The target is the Clan AA aspartic protease from Cytophagia, possibly one domain of it: MAQIYSFIRESDEDLIVISAQIGNSIVEMVLDTGASHTFIDFGILIKEGYRLSDSKGLVAVETANGVIYANKFEISGIAALGIKKQGFELTSYLFDDPQGEYRGVIGLDFLIDAEICINLKTNTLKRL

The starting design is a nanobody, with residues numbered straight along the chain: EVQLVESGGGLVQAGGSLRLSCVASGIILEYYSMAWYRQPPGNERDWVATILRSRTNYADSVKGRFTVSRDNAKNTLYLQMNSLEPEDTATYYCWDNLNGIWGQGTLVTVSS

Modelled complex:
């Protein structure tokens, strides 16, 4: 019973991009095993009815330019790679630049119980 | 509940063409990453093609011969297969690339 997902990577310089569902929104997100936390553009959370007042506090996030502080939110549902999680805590940046091809990052917190094998020759991900 | 139903498989001579269909229910295909896979007899399932919004990607073995598309009004995914070769013989599966749901499959046999 193999579950083999494909991902979009148009060149060797591109990141691994997958589809995810956050509430009723389907968005493109980077799969990043170097990220400890999953995050989403705050514009998506606003669309899903969340407000800054729903923040559960701040978490420190390391970036290439130092540490920033991002708001934590508990969202009702997130799904990707055949994994569904309810009551999932993720982070969001409060900024006004949502113009990228992806609206967030899937990090290790989402993947914690999954066994995955990434094949960059075929642009596929096998989930056990 | 998501359901995917493939059709359009059959016996075709080498060099011929065939179009597979996958009718979806429980999702709106326009928004989902969808894919075609194939399983040759006695082998593992191999990725064939993926469509996400307007972007498409193909396995090297089918690039230039196969085209994935969808008809949003019919909520149907298509695989147009041209210049078929005996090596294309397989059961073809529609795949919901977000939820991890397989269709039942449709058999394509390419005779020499």
């Amino acid at each position: 019973m193999a579950q083999i997902y494909s991902f979009i990577r148009e060149s060797d310089e591109d990141l691994i991009v997958i589809s995810a569902q956050i509430g009723n929104s389907i968005v493109e997100m980077v799969l990043d095993t170097g990220a400890s936390h999953t995050f989403i553009d705050f514009g998506i959370l606003i669309k899903e009815g969340y407000r800054l007042s729903d923040s559960k506090g701040l978490v420190a996030v390391e970036t290439a330019n130092g540490v920033i502080y991002a708001n934590k939110f508990e969202i009702s549902g997130i799904a990707a790679l055949g994994i569904k999680k309810q009551g999932f805590e993720l982070t969001s940046y409060l900024f006004d630049d949502p113009q990228g091809e992806y609206r967030g990052v899937i990090g290790l917190d989402f993947l914690i119980d999954a066994e995955i094998c990434i094949n960059l020759k075929t642009n596929t991900l096998k989930r056990l | 509940e998501v359901q995917l139903v493939e059709s359009g498989g059959g016996l075709v001579q080498a060099g011929g063409s065939l179009r597979l269909s996958c009718v979806a229910s429980g999702i709106i295909l326009e928004y989902y990453s969808m894919a075609w896979y194939r399983q040759p007899p006695g082998n593992e399932r191999d990725w064939v093609a993926t469509i996400l919004r307007s972007r498409t990607n193909y396995a090297d073995s089918v690039k230039g011969r196969f085209t994935v598309s969808r008809d949003n009004a019919k909520n149907t995914l298509y695989l147009q297969m041209n210049s078929l070769e005996p090596e294309d013989t397989a059961t073809y599966y529609c795949w919901d690339n977000l939820n991890g749901i397989w269709g039942q499959g449709t058999l394509v046999t390419v005779s020499s």

Every structure here is a computed model and every verdict on binding is a prediction; nothing has been measured.

What happens if three residues change at once: tyrosine 31 to arginine and alanine 35 to proline, both in CDR1, and threonine 50 to valine in CDR2? This design is predicted to bind far worse than the starting one, which stays the incumbent. In the incumbent, Thr50 hydrogen-bonds to the target's Ser6 and packs against it, while Tyr31 and Ala35 make only slight contact with Ile26 and Ser6. The new model gives no trustworthy placement for any of the three. Valine cannot offer a side-chain hydrogen bond, which may contribute, but the mutations are not separated.

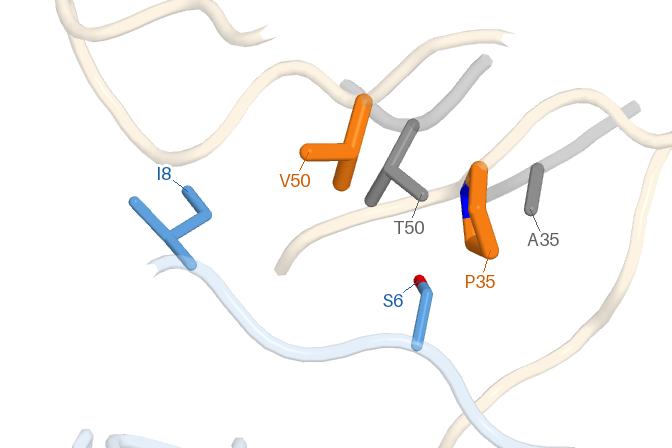
Threonine 50 to valine and alanine 35 to proline, with the old side chains in gray, the new ones in orange and the target's Ser6 and Ile8 in blue. These views use one predicted model apiece and draw its polar contacts as dashes; only those that persist from model to model count as bonds in the text.

Can CDR1 take tyrosine 31 to isoleucine while CDR3 takes asparagine 97 to tyrosine? Predicted binding is far weaker, and the incumbent stands. Its Asn97 packs on the target's Tyr5 and hydrogen-bonds to both the side chain and backbone of Ser6. The new model is too uncertain to show what replaces those contacts. Tyrosine is much bulkier than asparagine, so a poor fit at 97 is a plausible cause, though the change at 31 came along with it.

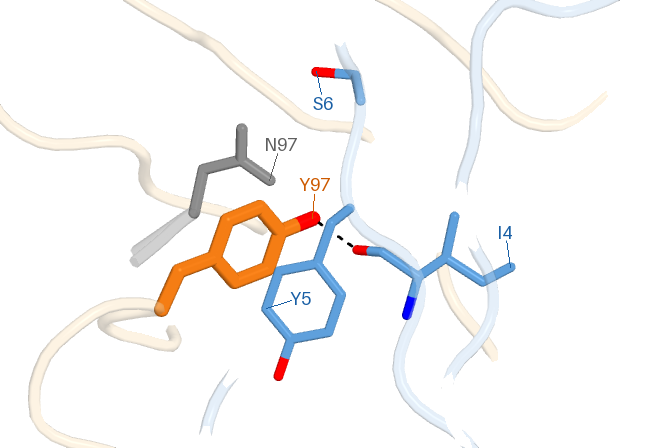
Asparagine 97 to tyrosine, beside the target's Ile4, Tyr5 and Ser6.

Does the side chain of Ser33 in CDR1 matter, or will serine 33 to glycine do as well? The mutation is predicted to be neutral, and the incumbent keeps its serine. Ser33 only grazes the target's Ser19; Gly33 gains a backbone hydrogen bond to it. Elsewhere, Arg53 loses its salt bridge with Glu28 and Asn97 its hydrogen bond to the side chain of Ser6, while Trp47, Thr50 and Leu52 pick up packing. These gains and losses may roughly cancel.

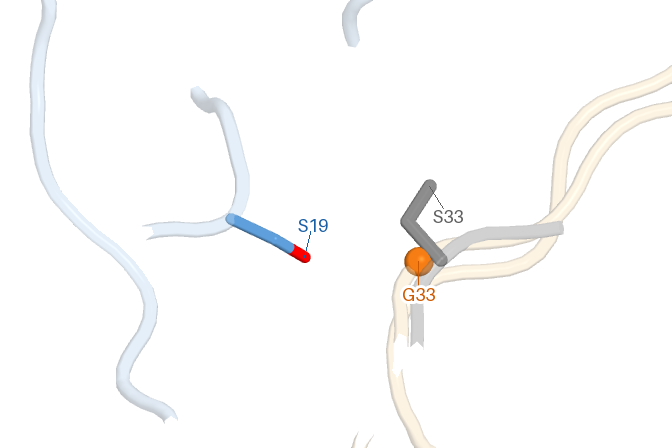
Serine 33 to glycine, near the target's Ser19.

What does a small polar residue do at the CDR1 position tried twice already, with tyrosine 31 to serine on its own? This design is predicted to bind better and becomes the new incumbent. Tyr31 hardly meets the target's Ile26, whereas Ser31 packs on it. Trp102 also gains packing on the target's Met1 and a hydrogen bond to the backbone of Ala2. A smaller side chain probably suits this spot.

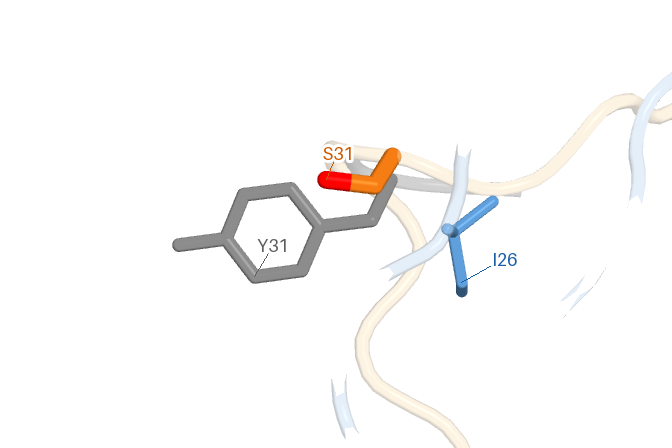
Tyrosine 31 to serine, next to the target's Ile26.

The target has acidic residues near CDR2, so could leucine 52 to arginine exploit them? The mutation is predicted to weaken binding, and Leu52 stays. Leucine packs on the target's Ile8 and Glu28. Arginine does form salt bridges with Glu28 and Glu101, but it gives up Ile8, and packing by Ser31 on Ile26 and by Thr50 on Ser6 disappears too. The added charge pairs apparently don't repay the lost greasy contact.

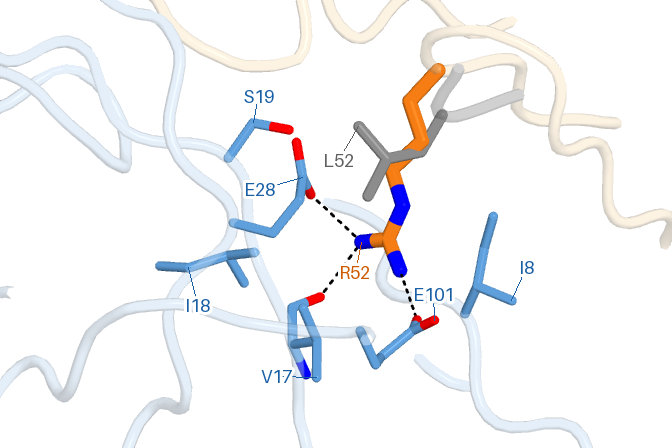
Leucine 52 to arginine, among target residues including Ile8, Glu28 and Glu101.

How about a broader change, with tyrosine 32 to glutamine in CDR1 plus leucine 52 to threonine and arginine 55 to tyrosine in CDR2? The trio ranks far lower in predicted binding, so none is carried forward. In the incumbent, Tyr32 packs on the target's Ile26, Leu52 on Ile8 and Glu28, and Arg55 on Ile8. No reliable contacts can be read for the replacements. Two of them swap a largely nonpolar side chain for a more polar one beside isoleucines, a possible reason, but the blame can't be divided.

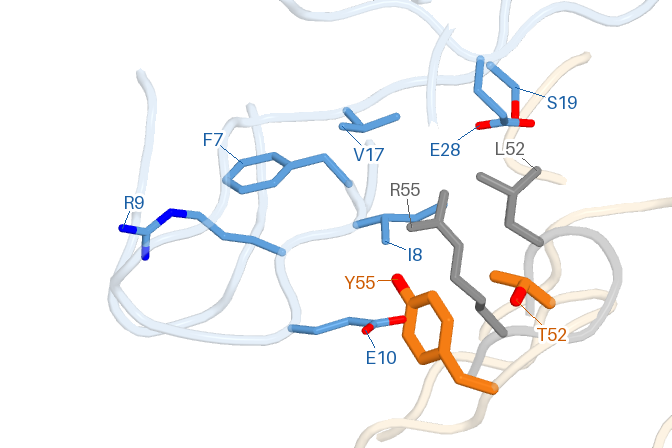
Arginine 55 to tyrosine and leucine 52 to threonine, with the target's Ile8, Glu10 and Glu28 among the residues drawn.

Would a larger, aromatic side chain fill the CDR3 site better, with leucine 98 to phenylalanine? This design is predicted to bind worse, and the incumbent holds. Leu98 packs on the target's Ser19, Ala20, Gln21, Ile26 and Ala79, and its backbone pairs with that of Gly82. Phe98 keeps the first four but loses Ala79 and the backbone pairing. The extra size probably disturbs the fit.

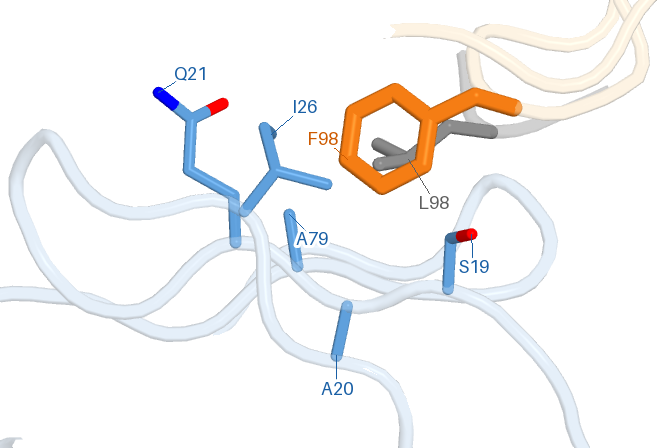
Leucine 98 to phenylalanine, against the target's Ser19, Ala20, Gln21, Ile26 and Ala79.

Can CDR2 accept a rigid residue, with leucine 52 to proline? Predicted binding is far weaker, and leucine remains. The packing of Leu52 on the target's Ile8 and Glu28 has no dependable counterpart in the new model. Proline restricts the backbone and has a smaller side chain, either of which could hurt here.

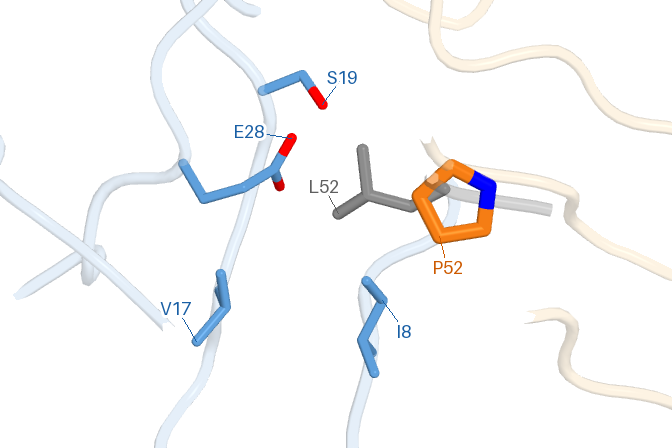
Leucine 52 to proline, near the target's Ile8, Val17, Ser19 and Glu28.

What does a single added methyl group do in CDR3, with glycine 100 to alanine? The mutation is predicted to be strongly deleterious, so Gly100 stays. Glycine has only light contact with the target's Gln3 and Tyr5, so the contacts don't explain so large a drop, and the new pose is too unsure to help. Perhaps this spot simply needs glycine's small size or flexibility.

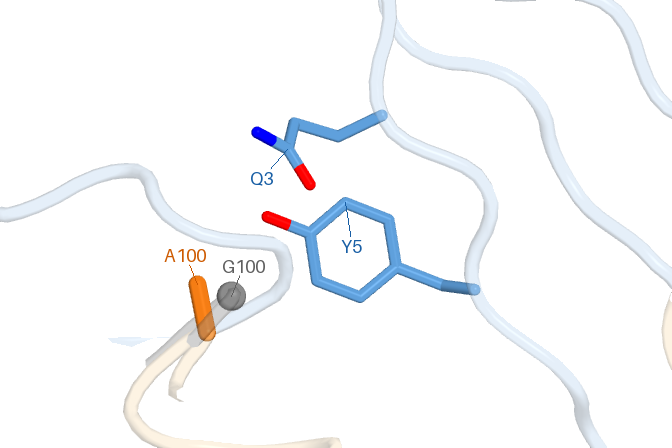
Glycine 100 to alanine, beside the target's Gln3 and Tyr5.

Does a longer side chain of the same chemistry help in CDR2, with asparagine 57 to glutamine? It is predicted to strengthen binding, and the design becomes the incumbent. Asn57 merely brushes the target's Phe7, Ile8, Arg9 and Asn123. Gln57 hydrogen-bonds to the backbone of Phe7 and Arg9 and packs on Ile8, and Leu52 gains packing on Ile18. The likely reason is reach: the same amide group on a longer chain.

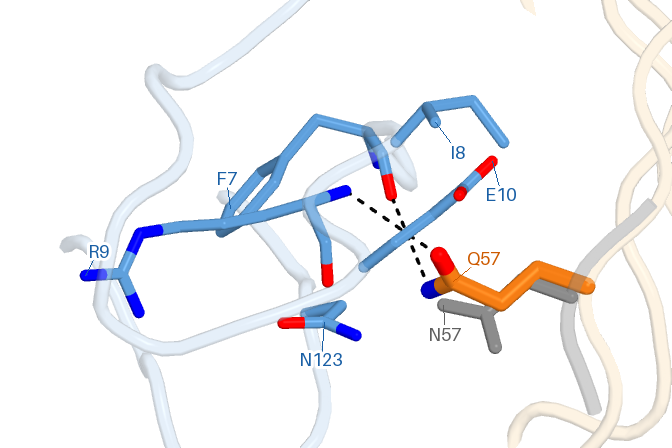
Asparagine 57 to glutamine, with the target's Phe7, Ile8, Arg9, Glu10 and Asn123.

What if arginine 53 to tyrosine in CDR2 is paired with glycine 100 to glutamate in CDR3? Together they rank far lower in predicted binding, and the incumbent stays. Arg53 has a salt bridge with the target's Glu28 and a hydrogen bond to the backbone of Ile26; Tyr53 only packs on Glu28. Glu100 trades glycine's backbone hydrogen bond to Gln3 for packing and a hydrogen bond on Tyr5. Losing a positive charge opposite Glu28 may cost something, but neither mutation is isolated.

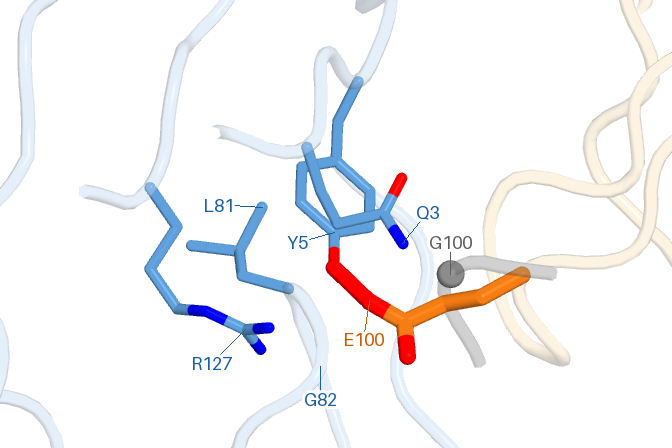
Glycine 100 to glutamate, near target residues including Gln3 and Tyr5.

Can CDR3 manage with valines, taking tryptophan 95 to valine and glycine 100 to valine? This design is predicted to bind far worse and is dropped. Trp95 packs on the target's Gln3, Ile4 and Tyr5 and hydrogen-bonds to the backbone of Ile4, while the backbone of Gly100 bonds to Gln3. The replacements have no well-defined pose. Valine has neither tryptophan's broad aromatic surface nor its polar NH, a probable part of the loss.

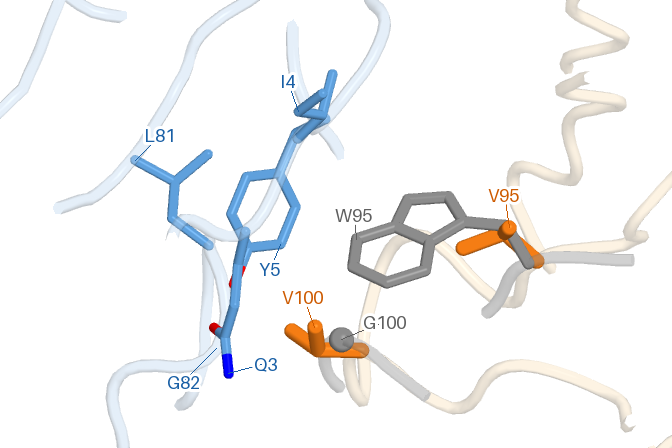
Glycine 100 to valine and tryptophan 95 to valine, around the target's Gln3, Ile4 and Tyr5.

Is an aromatic residue with a hydroxyl any different at the CDR3 site, with leucine 98 to tyrosine? It is predicted to weaken binding greatly, and leucine is kept. Tyr98 gains a hydrogen bond to the target's Gln21 but loses packing on Ala20 and Ile26 as well as the backbone pairing with Gly82. Leu52 also lets go of Ile8 and Ile18. As with phenylalanine, a bulky ring seems poorly suited to this site.

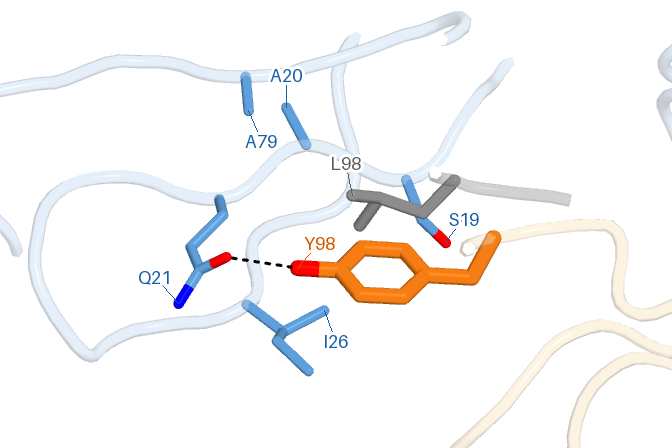
Leucine 98 to tyrosine, among the target's Ser19, Ala20, Gln21, Ile26 and Ala79.

Could serine 31 to methionine in CDR1 and arginine 55 to tyrosine in CDR2 add useful hydrophobic surface? The pair is predicted to bind far worse, and the incumbent survives. Ser31 packs on the target's Ile26; Met31 scarcely reaches it. Arg55 packs on Ile8 and forms a salt bridge with Glu28, while Tyr55 packs on Ile8 and Glu10 without that charge pair. Its loss is a reasonable suspect, though the two mutations remain entangled.

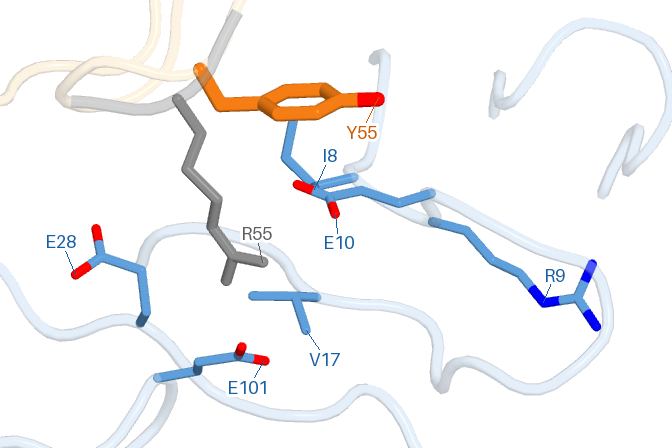
Arginine 55 to tyrosine, with the target's Ile8, Glu10 and Glu28 among the residues drawn.

How much does an amide differ from an acid, with asparagine 97 to aspartate in CDR3? Quite a lot: predicted binding is far weaker, and asparagine stays. Asp97 still packs on the target's Ser6 and hydrogen-bonds to its side chain and backbone, but no longer packs on Tyr5. Trp47, Gln57 and Leu98 each lose a contact as well. The new negative charge may be unwelcome, though the surviving bonds leave the size of the drop largely unexplained.

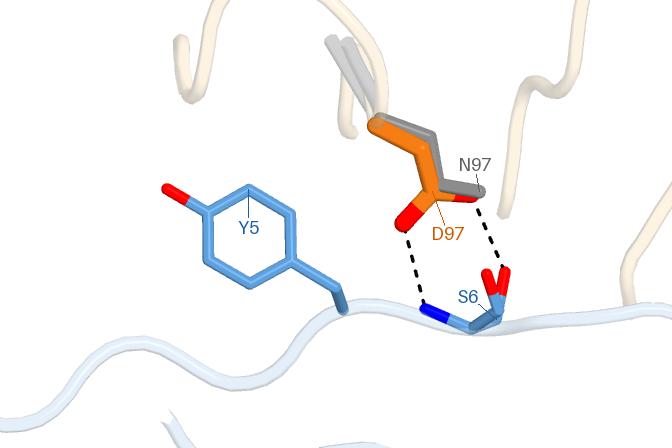
Asparagine 97 to aspartate, facing the target's Tyr5 and Ser6.

What follows when serine 31 to aspartate in CDR1 joins arginine 53 to serine in CDR2? The pair is predicted to bind better and forms the new incumbent. The contacts don't readily say why. Asp31 touches the target's Ile26 less than Ser31 did, and Ser53 gives up arginine's salt bridge with Glu28 and its hydrogen bond to the backbone of Ile26. Elsewhere, Trp47 gains packing on Thr122, and Gln57 swaps a bond to the backbone of Phe7 for one to Asn123.

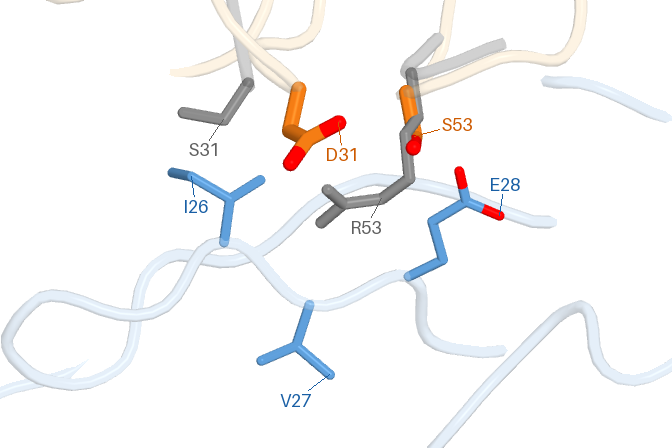
Arginine 53 to serine and serine 31 to aspartate, near the target's Ile26, Val27 and Glu28.

Do three changes work together: tyrosine 32 to tryptophan in CDR1, serine 53 to lysine in CDR2 and leucine 98 to isoleucine in CDR3? This design ranks higher in predicted binding and replaces the incumbent. Trp32 keeps the packing on the target's Ile26 and adds Gln21. Lys53 packs on Glu28 and gains a backbone hydrogen bond to it, where Ser53 barely met it. Ile98 holds on to Ser19, Ala79 and the backbone pairing with Gly82, and exchanges Ala20 and Gln21 for Ile26. Tryptophan's larger aromatic surface may help, but the three share the credit.

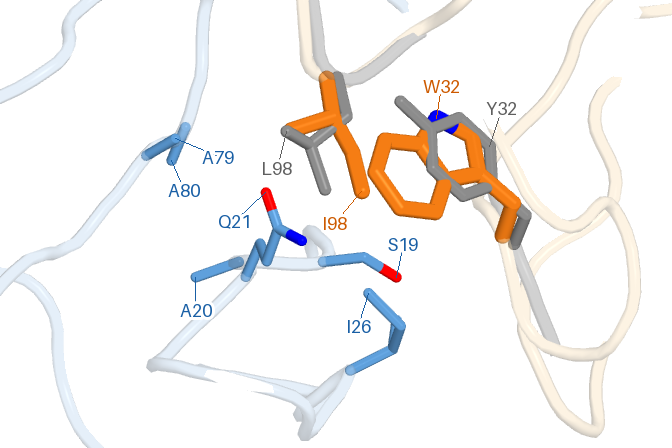
Leucine 98 to isoleucine and tyrosine 32 to tryptophan, among target residues including Gln21, Ile26 and Ala79.

That last design is the overall best, predicted to bind far better than the starting one. It carries Asp31, Trp32, Lys53, Gln57 and Ile98: EVQLVESGGGLVQAGGSLRLSCVASGIILEDWSMAWYRQPPGNERDWVATILKSRTQYADSVKGRFTVSRDNAKNTLYLQMNSLEPEDTATYYCWDNINGIWGQGTLVTVSS

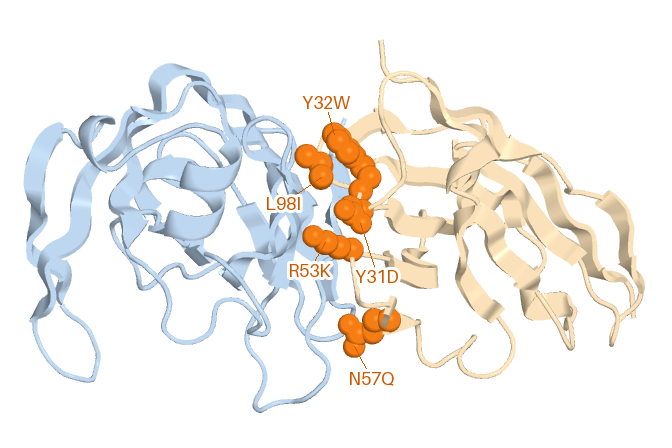
The whole final complex, with the target in pale blue, the binder in pale orange and the side chains that differ from the start as orange spheres.

So what does this target want from a binder? In CDR3, the predictions favor Asn97 against the target's Ser6, an aliphatic residue at 98 rather than an aromatic ring, and glycine at 100, where even alanine fares far worse. Trp95 anchors much of the contact with Gln3, Ile4 and Tyr5, and is best kept, though it was only changed alongside Gly100. In CDR2, they favor leucine at 52, against Ile8 and Glu28, over arginine or proline, and glutamine at 57 for its reach to the target's backbone. Arg55, which pairs with Glu28, looks worth keeping, since both designs with tyrosine there fell far behind, each with other changes. Position 53 is less settled: serine and lysine both appear in improved designs, but only in combinations. In CDR1, serine at 31 helps by itself and aspartate does well in company, while the designs with arginine, isoleucine or methionine there all did badly alongside other mutations. A large aromatic at 32, over Ile26, is a sensible choice on the same cautious terms. Above all, the predictions warn against bulk at 98 and 100, and against trading the greasy contact at 52 for charge.